The target is a tail terminator, a protein that caps the tail of a bacteriophage. The site is a surface of adjoining helices and loops, approached here by a nanobody (VHH).

Target sequence: MFAYHAQVVRDWLDENMPVRVSTDVPKTRPAQLITIDSAPISSGYSGAKARVLARRRLIIYSWGANELDAYNLIEQTREWLLKLPGKGRGVHAVDIAGEPARRDDIESETRRFVMTVDVVMRSNP

Starting nanobody: QLQLVESGGGLVQAGGSMRLSCAASRNIANDAVGWHRQAPGKQRELVAKIDDVGSKDADSVKGRFTISRDNTKNTVYLQMNSLKVEDTAVYYCAAYDSSEGQFYWGQGTQVTVSS

Backbone model:
Amino acid sequence: MFAYHAQVVRDWLDENMPVRVSTDVPKTRPAQLITIDSAPISSGYSGAKARVLARRRLIIYSWGANELDAYNLIEQTREWLLKLPGKGRGVHAVDIAGEPARRDDIESETRRFVMTVDVVMRSNP
Amino acid sequence: QLQLVESGGGLVQAGGSMRLSCAASRNIANDAVGWHRQAPGKQRELVAKIDDVGSKDADSVKGRFTISRDNTKNTVYLQMNSLKVEDTAVYYCAAYDSSEGQFYWGQGTQVTVSS
Repeated sequence: MFAYHAQVVRDWLDENMPVRVSTDVPKTRPAQLITIDSAPISSGYSGAKARVLARRRLIIYSWGANELDAYNLIEQTREWLLKLPGKGRGVHAVDIAGEPARRDDIESETRRFVMTVDVVMRSNP
Repeated sequence: QLQLVESGGGLVQAGGSMRLSCAASRNIANDAVGWHRQAPGKQRELVAKIDDVGSKDADSVKGRFTISRDNTKNTVYLQMNSLKVEDTAVYYCAAYDSSEGQFYWGQGTQVTVSS
């Protein structure tokens, strides 16, 4: 069975960074926030590998008071994610599938960056 | 550069309480701030954090530690209650400086809990 990848990543980031990390946008949003959303992925493993490895996709946003804030936050998030493999959390590898790009939130006019992250999950026997 | 100075550590009996202070060199009301600790031979771990909306403590200290801030003094506090010998560590405050995309750390304050 594979651990829920969004929760694993959220917990990892939340445990290591003083900023708030969430799998949804909180009703009362802090000035600095990281949100994690699951996304479908069309490529994965087949055959015997699919029993022990799974490729999962996450869409990760940083929310900041201004453009530089949001950018710096997503870059720090990227650095922490690259440290996640091998920490006993069921994550074998982390690939940055889409490097950080600006994607402001139109409704709130909040500066945001987005990156797409693939995680290779290892099954728990 | 943001400077952080911890104070308030020392020796305390198990079951006791202690309050740590983290004084910042500038206004940190909009910065996320965390208290971390590192026991000998262990990795540094976050024990509590605060932002402009709210605060959270780590599962390892659940219900015993409370982080708060006084923005008029540019100071963040860690109230530690029901202290255990396992809480013995050097305690650090850290803040995320949003303008530079960098964490700044204090030098740490020693907390020793005796049985």

Both chains are numbered sequentially, without an antibody scheme. Every structure and binding effect here is a model's estimate, and none has been measured.

At the start, the nanobody's CDR2 faces target Asp14, Arg20 and Pro30, CDR1 lies against Pro18 and Val19, and CDR3 reaches the target helix carrying Asp69 and Leu73. Each step mutates the template, meaning the best nanobody so far.

## Step 1: Gly54Glu

Gly54Glu in CDR2 leaves predicted affinity about the same. The glycine only grazes target Arg20, while the glutamate rests against it and forms a salt bridge. Binder Asp51 already pairs with that arginine, which may limit the value of another acid. The template is unchanged.

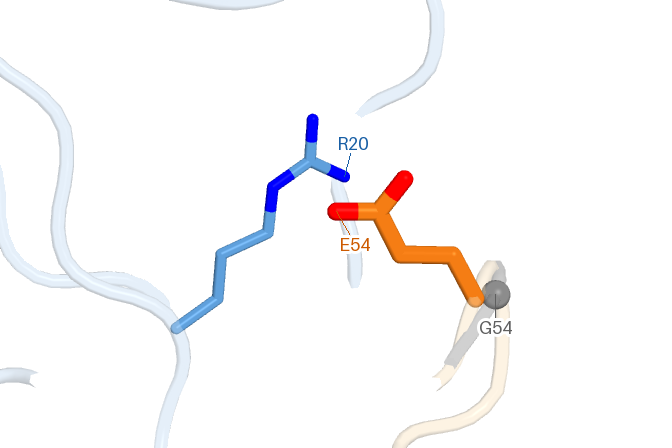
Gly54Glu beside target Arg20, with the old side chain in gray, the new one in orange and the target in blue. Here and below, any dashes link polar atoms that lie close in one sampled model; the text counts only contacts that most of the models share.

## Step 2: Tyr96Ser/Gly101Leu

With Tyr96Ser/Gly101Leu in CDR3, predicted affinity decreases sharply. In the template, Tyr96 lies against target Val19, Gln32 and Leu73, and Gly101 skims target Asn72 and Gln76. The variant cannot be placed reliably, so contacts cannot separate the loss of the ring from the added leucine. The pair is dropped.

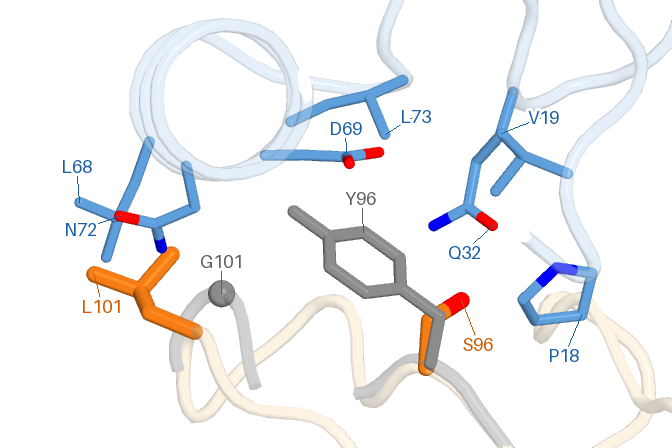
Tyr96Ser/Gly101Leu laid onto the template's pose, near target Val19, Gln32, Asn72 and Leu73.

## Step 3: Asp31Ser/Gly54Glu

Asp31Ser/Gly54Glu is predicted to strengthen binding and becomes the template. Glu54 again pairs with target Arg20, while CDR1 position 31 has only marginal contact with target Gln32 before and after. Since Gly54Glu alone makes little difference, the gain seems to need Ser31, by itself or in combination. The serine's contacts do not show why.

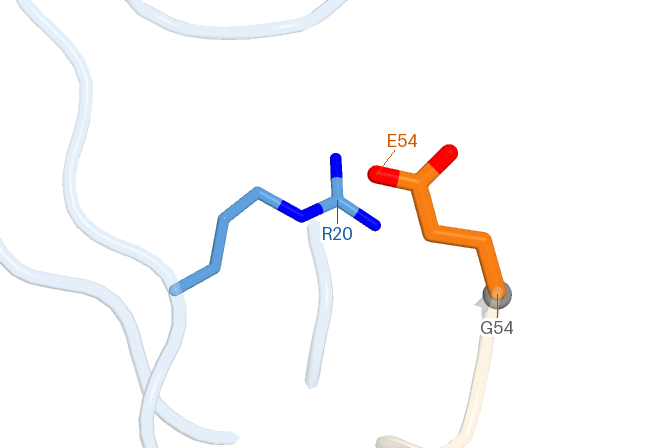
The Gly54Glu mutation next to target Arg20.

## Step 4: Ser31Arg/Val53Tyr

Predicted affinity decreases with Ser31Arg/Val53Tyr, and neither is kept. Arg31 hardly engages target Gln32, like the serine before it. In CDR2, Tyr53 retains the valine's contacts with target Thr28 and Pro30 and adds Arg29. However, binder Asp52 loses its packing on target Pro30 and Ala31 and its hydrogen bond to the Ala31 backbone. The ring may displace its neighbor, although the mutations are not separated here.

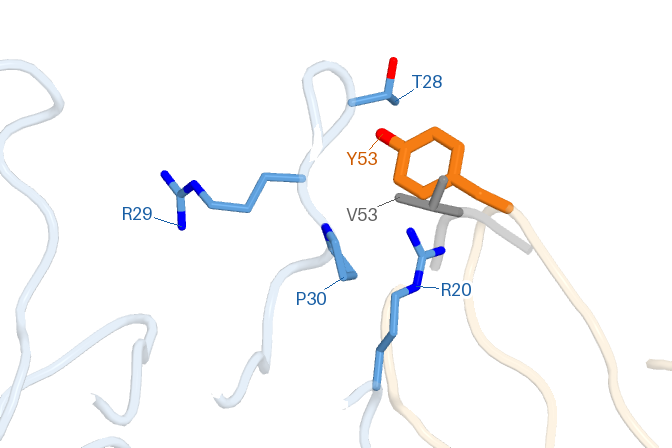
Val53Tyr with target Arg20, Thr28, Arg29 and Pro30.

## Step 5: Asp51Gly/Gly101Asn

Asp51Gly/Gly101Asn is predicted to weaken binding greatly, so the template stands. In CDR2, Asp51 forms a salt bridge with target Arg20 and touches Pro30, while the backbone of binder Gly101 hydrogen-bonds to target Asn72. The variant has no dependable pose. Removing the charge, crowding CDR3 or both could be responsible.

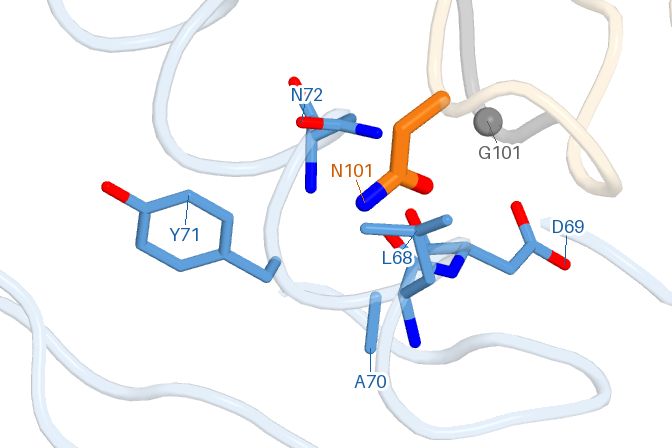
Gly101Asn laid onto the template's pose, beside target Leu68 through Asn72.

## Step 6: Tyr96Ser

With Tyr96Ser alone, predicted affinity increases, and the mutation is carried forward. The tyrosine packs against target Val19, Gln32 and Leu73 and hydrogen-bonds to Asp69 and the helix backbone. Serine exchanges all this for side-chain and backbone hydrogen bonds to target Gln32. A small polar residue may let CDR3 settle more comfortably. The result also casts suspicion on Gly101Leu in step 2, though the template differs.

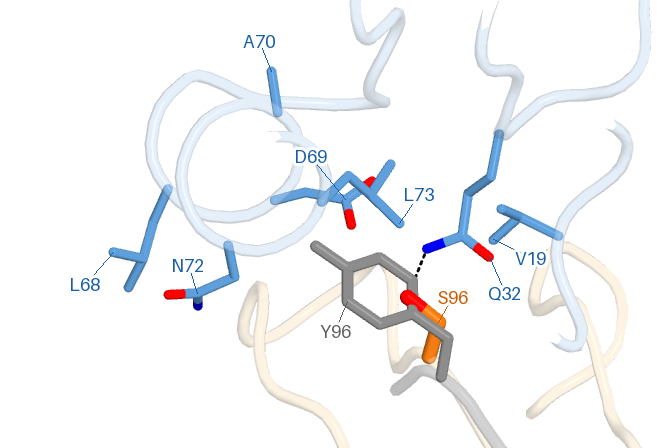
Tyr96Ser among target Val19, Gln32, Asp69 and Leu73.

## Step 7: Gln102Gly

Gln102Gly in CDR3 is predicted to strengthen binding and joins the template. The glutamine only brushes target Asn72, and the glycine does little more at Asn72 and Gln76. Nearby, the backbone of binder Ser99 gains a hydrogen bond to target Asn66. Glycine's flexibility plausibly helps the loop reach that position.

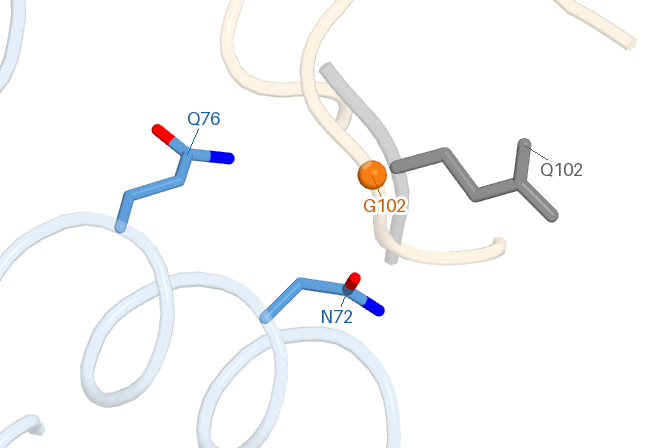
Gln102Gly near target Asn72 and Gln76.

## Step 8: Asp97Ala/Phe103Trp

Asp97Ala/Phe103Trp in CDR3 decreases predicted affinity and is set aside. Position 97 stays at the fringe of target Gln32 and Asp69, and Trp103 meets target Pro18 and Gln76 as the phenylalanine does. The hydrogen bond from binder Ser99 to target Asn66 disappears, suggesting a shift in the loop that either mutation could cause.

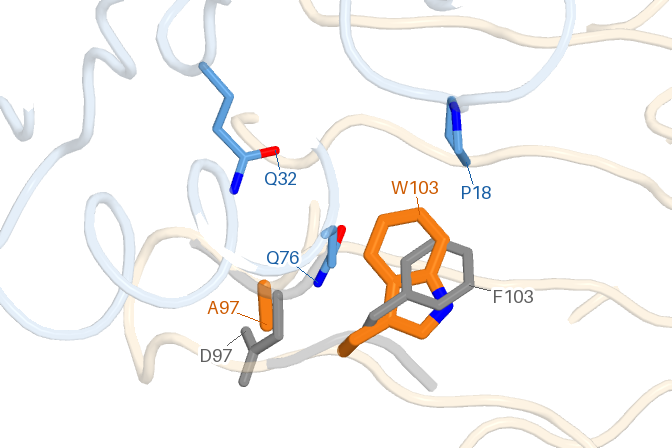
Asp97Ala/Phe103Trp with target Pro18, Gln32 and Gln76.

## Step 9: Ser96Tyr/Glu100Leu

Ser96Tyr/Glu100Leu in CDR3 brings a large decrease in predicted affinity. Tyr96 recovers its broad contact with target Val19, Gln32, Asp69 and Leu73, but the serine's hydrogen bonds to Gln32 go, as does the bond from binder Ser99 to target Asn66. Position 100 stays peripheral, moving from target Leu68 toward Asn72. The result agrees with step 6, although replacing a charge with a hydrophobic group may add to the cost. Neither mutation is kept.

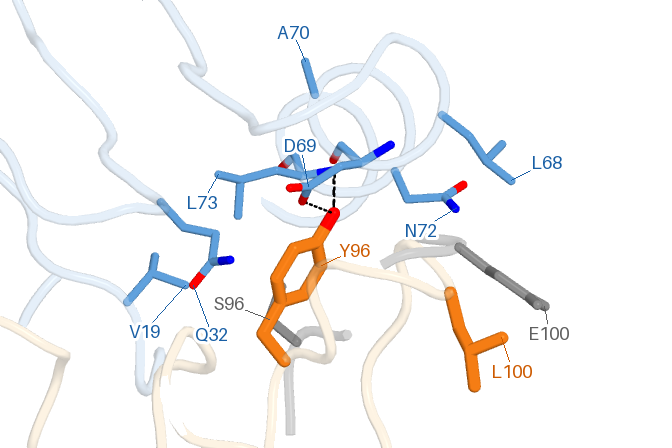
Ser96Tyr/Glu100Leu near target Val19, Gln32, Leu68, Asp69, Asn72 and Leu73.

## Step 10: Gly101His

Gly101His is predicted to weaken binding severely and is discarded. The glycine lightly touches target Leu68, Asp69 and Asn72. Histidine packs against Leu68, but binder Ala32 and Ser96 lose their backbone hydrogen bonds to target Gln32, and binder Asn30 leaves target Ala31. A side chain here probably pushes the nanobody out of position, which would also fit the leucine and asparagine variants.

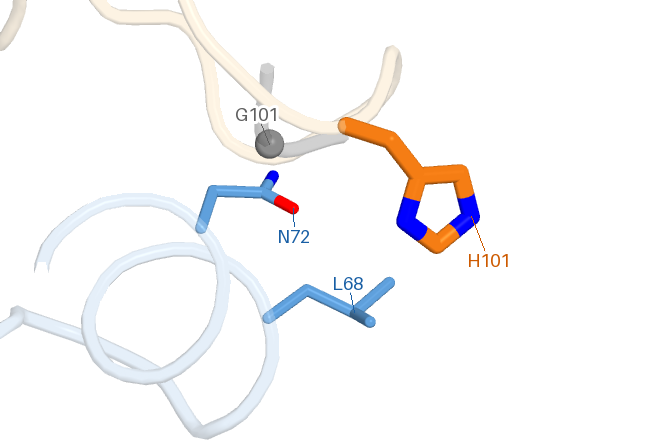
Gly101His beside target Leu68 and Asn72, with the template laid onto the new pose.

## Step 11: Ala32Val

Predicted affinity decreases steeply with Ala32Val in CDR1. The alanine nestles against target Pro18 and Val19 while its backbone hydrogen-bonds to target Gln32. Valine branches close to the backbone and may fit poorly there, but the variant gives no reliable pose to confirm this. Alanine stays.

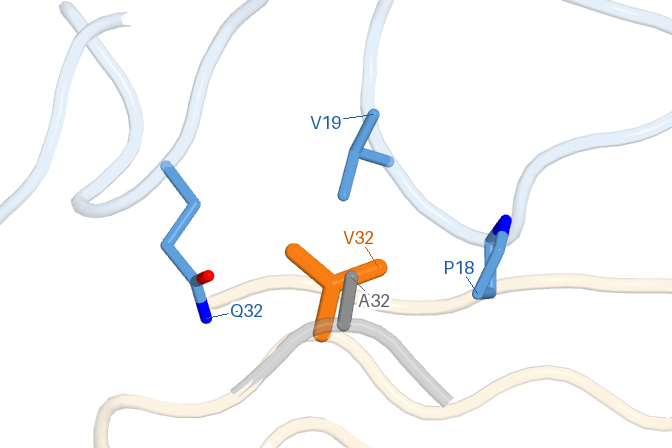
Ala32Val with target Pro18, Val19 and Gln32.

## Step 12: Val53Tyr

On its own, Val53Tyr is predicted to weaken binding greatly. Valine fits against target Arg20, Thr28 and Pro30, whereas the tyrosine variant's placement is uncertain. Together with step 4, this suggests that the ring is too bulky for this target loop, though the milder loss in that step is unexplained. The template keeps valine.

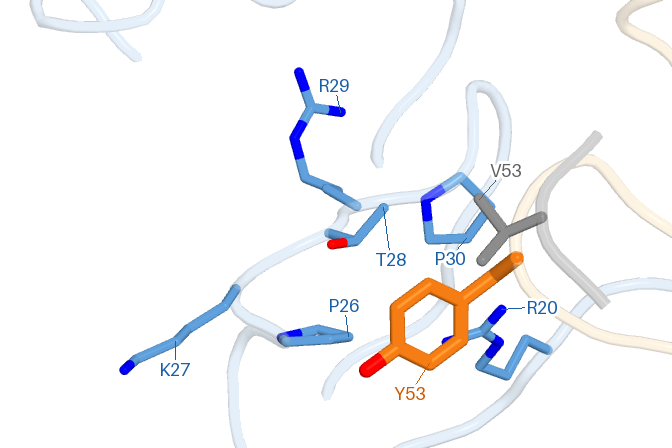
Val53Tyr laid onto the template's pose, near target Arg20 and Pro26 through Pro30.

## Step 13: Ala32Leu/Ser96Asn

Ala32Leu/Ser96Asn decreases predicted affinity and is not adopted. Leu32 contacts target Pro18, Val19 and Gln32 but lacks the alanine's backbone hydrogen bond. Asn96 bonds to target Gln32 and Asp69, and binder Ser98 also bonds to Asp69. Farther off, the salt bridge from binder Asp51 to target Arg20 breaks, and framework Leu46 leaves target Glu15, so local gains may come at the expense of overall fit. Leucine in this pair does less harm than valine alone, so size cannot be the whole explanation at position 32.

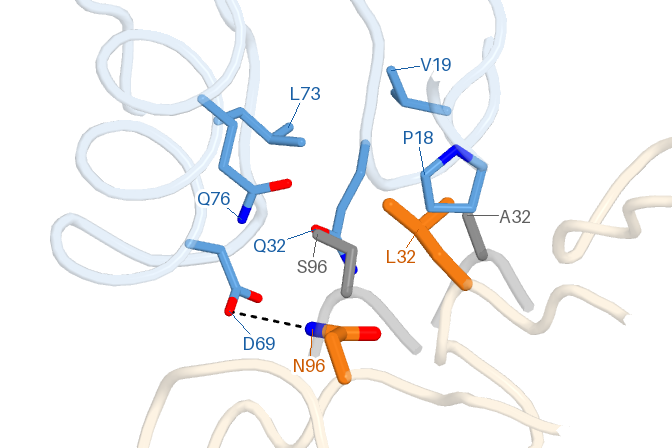
Ala32Leu/Ser96Asn among target Pro18, Val19, Gln32 and Asp69.

## Step 14: Asp51Tyr

With Asp51Tyr, predicted affinity decreases sharply, and the template is unchanged. The aspartate pairs with target Arg20 and rests on Pro30, while the variant yields no trustworthy pose. Both tyrosine here and glycine in the step 5 pair remove the negative charge, making the lost salt bridge a likely common cause.

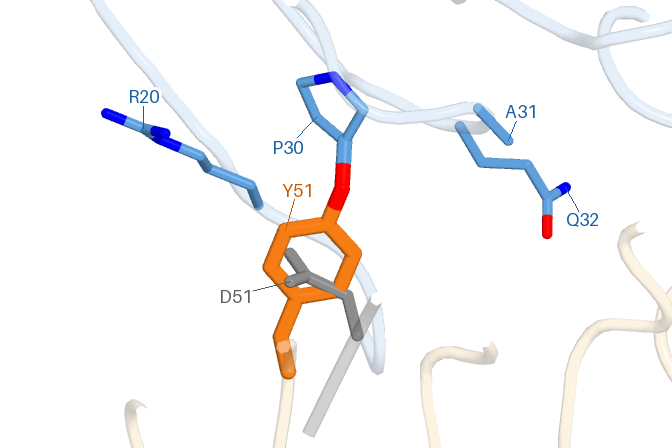
Asp51Tyr beside target Arg20, Pro30, Ala31 and Gln32.

## Step 15: Ser96Trp

Ser96Trp is predicted to weaken binding, so serine remains. Tryptophan spreads over target Gln32, Asp69, Asn72, Leu73 and Gln76 and hydrogen-bonds to Asp69. The serine's bonds to target Gln32 are lost, along with the contacts of binder Ser98 with target Gln32 and Asn66. As with tyrosine, broader packing apparently fails to repay the disturbed polar contacts.

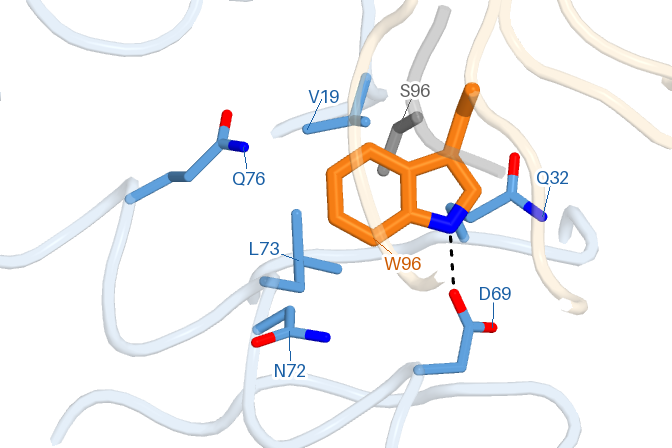
Ser96Trp with target Val19, Gln32, Asp69, Asn72, Leu73 and Gln76.

## Step 16: Lys49Ile

Lys49Ile in CDR2 greatly decreases predicted affinity and is rejected. The lysine forms a salt bridge with target Asp14, hydrogen-bonds to the backbone of Asp14, Met17 and Val19, and lies along Pro18. Isoleucine touches only Val19. Binder Ala32 also loses its packing on target Pro18 and Val19, and new contacts elsewhere do not compensate. This cluster of target oxygens appears to need a long, positively charged hydrogen-bond donor.

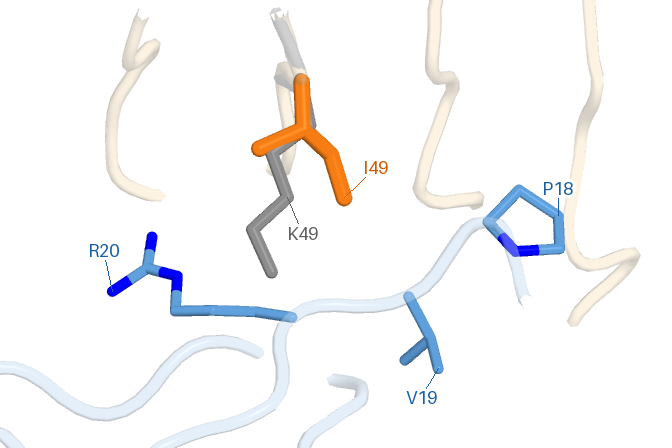
Lys49Ile near target Pro18, Val19 and Arg20, with the template laid onto the new pose.

## The resulting design

The best design is the template from step 7, carrying Asp31Ser/Gly54Glu/Tyr96Ser/Gln102Gly. Its predicted binding is far stronger than that of the starting nanobody, and its interface is modelled with confidence.

Final nanobody: QLQLVESGGGLVQAGGSMRLSCAASRNIANSAVGWHRQAPGKQRELVAKIDDVESKDADSVKGRFTISRDNTKNTVYLQMNSLKVEDTAVYYCAASDSSEGGFYWGQGTQVTVSS

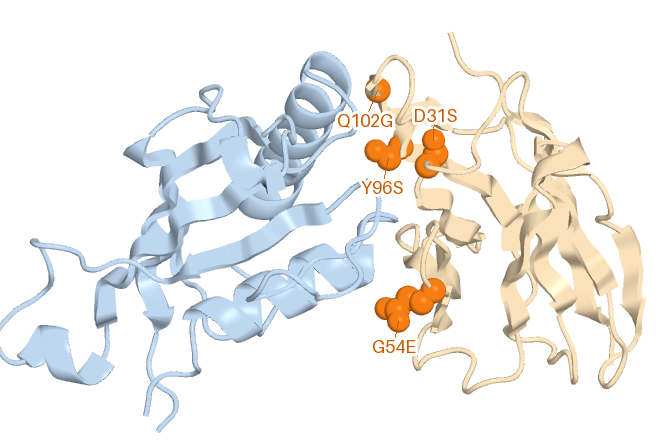
The final complex, with the target in pale blue, the nanobody in pale orange and the side chains that differ from the start as orange spheres.

## What this target wants

The predictions favor a charged CDR2, with Lys49 meeting target Asp14 and the nearby backbone, and Asp51 pairing with target Arg20. Binder Glu54 can join that pairing, though it brings no clear gain alone. Compact side chains suit the packing positions: binder Ala32 against target Pro18 and Val19, and binder Val53 against target Thr28 and Pro30. Serine is favored at binder position 31, at least alongside Glu54.

In CDR3, the predictions favor small residues: Ser96 bonding to target Gln32, and glycines at 101 and 102 in a loop whose backbone reaches target Asn66. Binder Phe103 supplies packing on target Pro18 and Gln76. The changes to avoid are aromatic rings at binder positions 53 and 96, larger side chains at 32 and 101, and loss of charge at 49 or 51. Extra contact at one position is best judged by what it displaces elsewhere.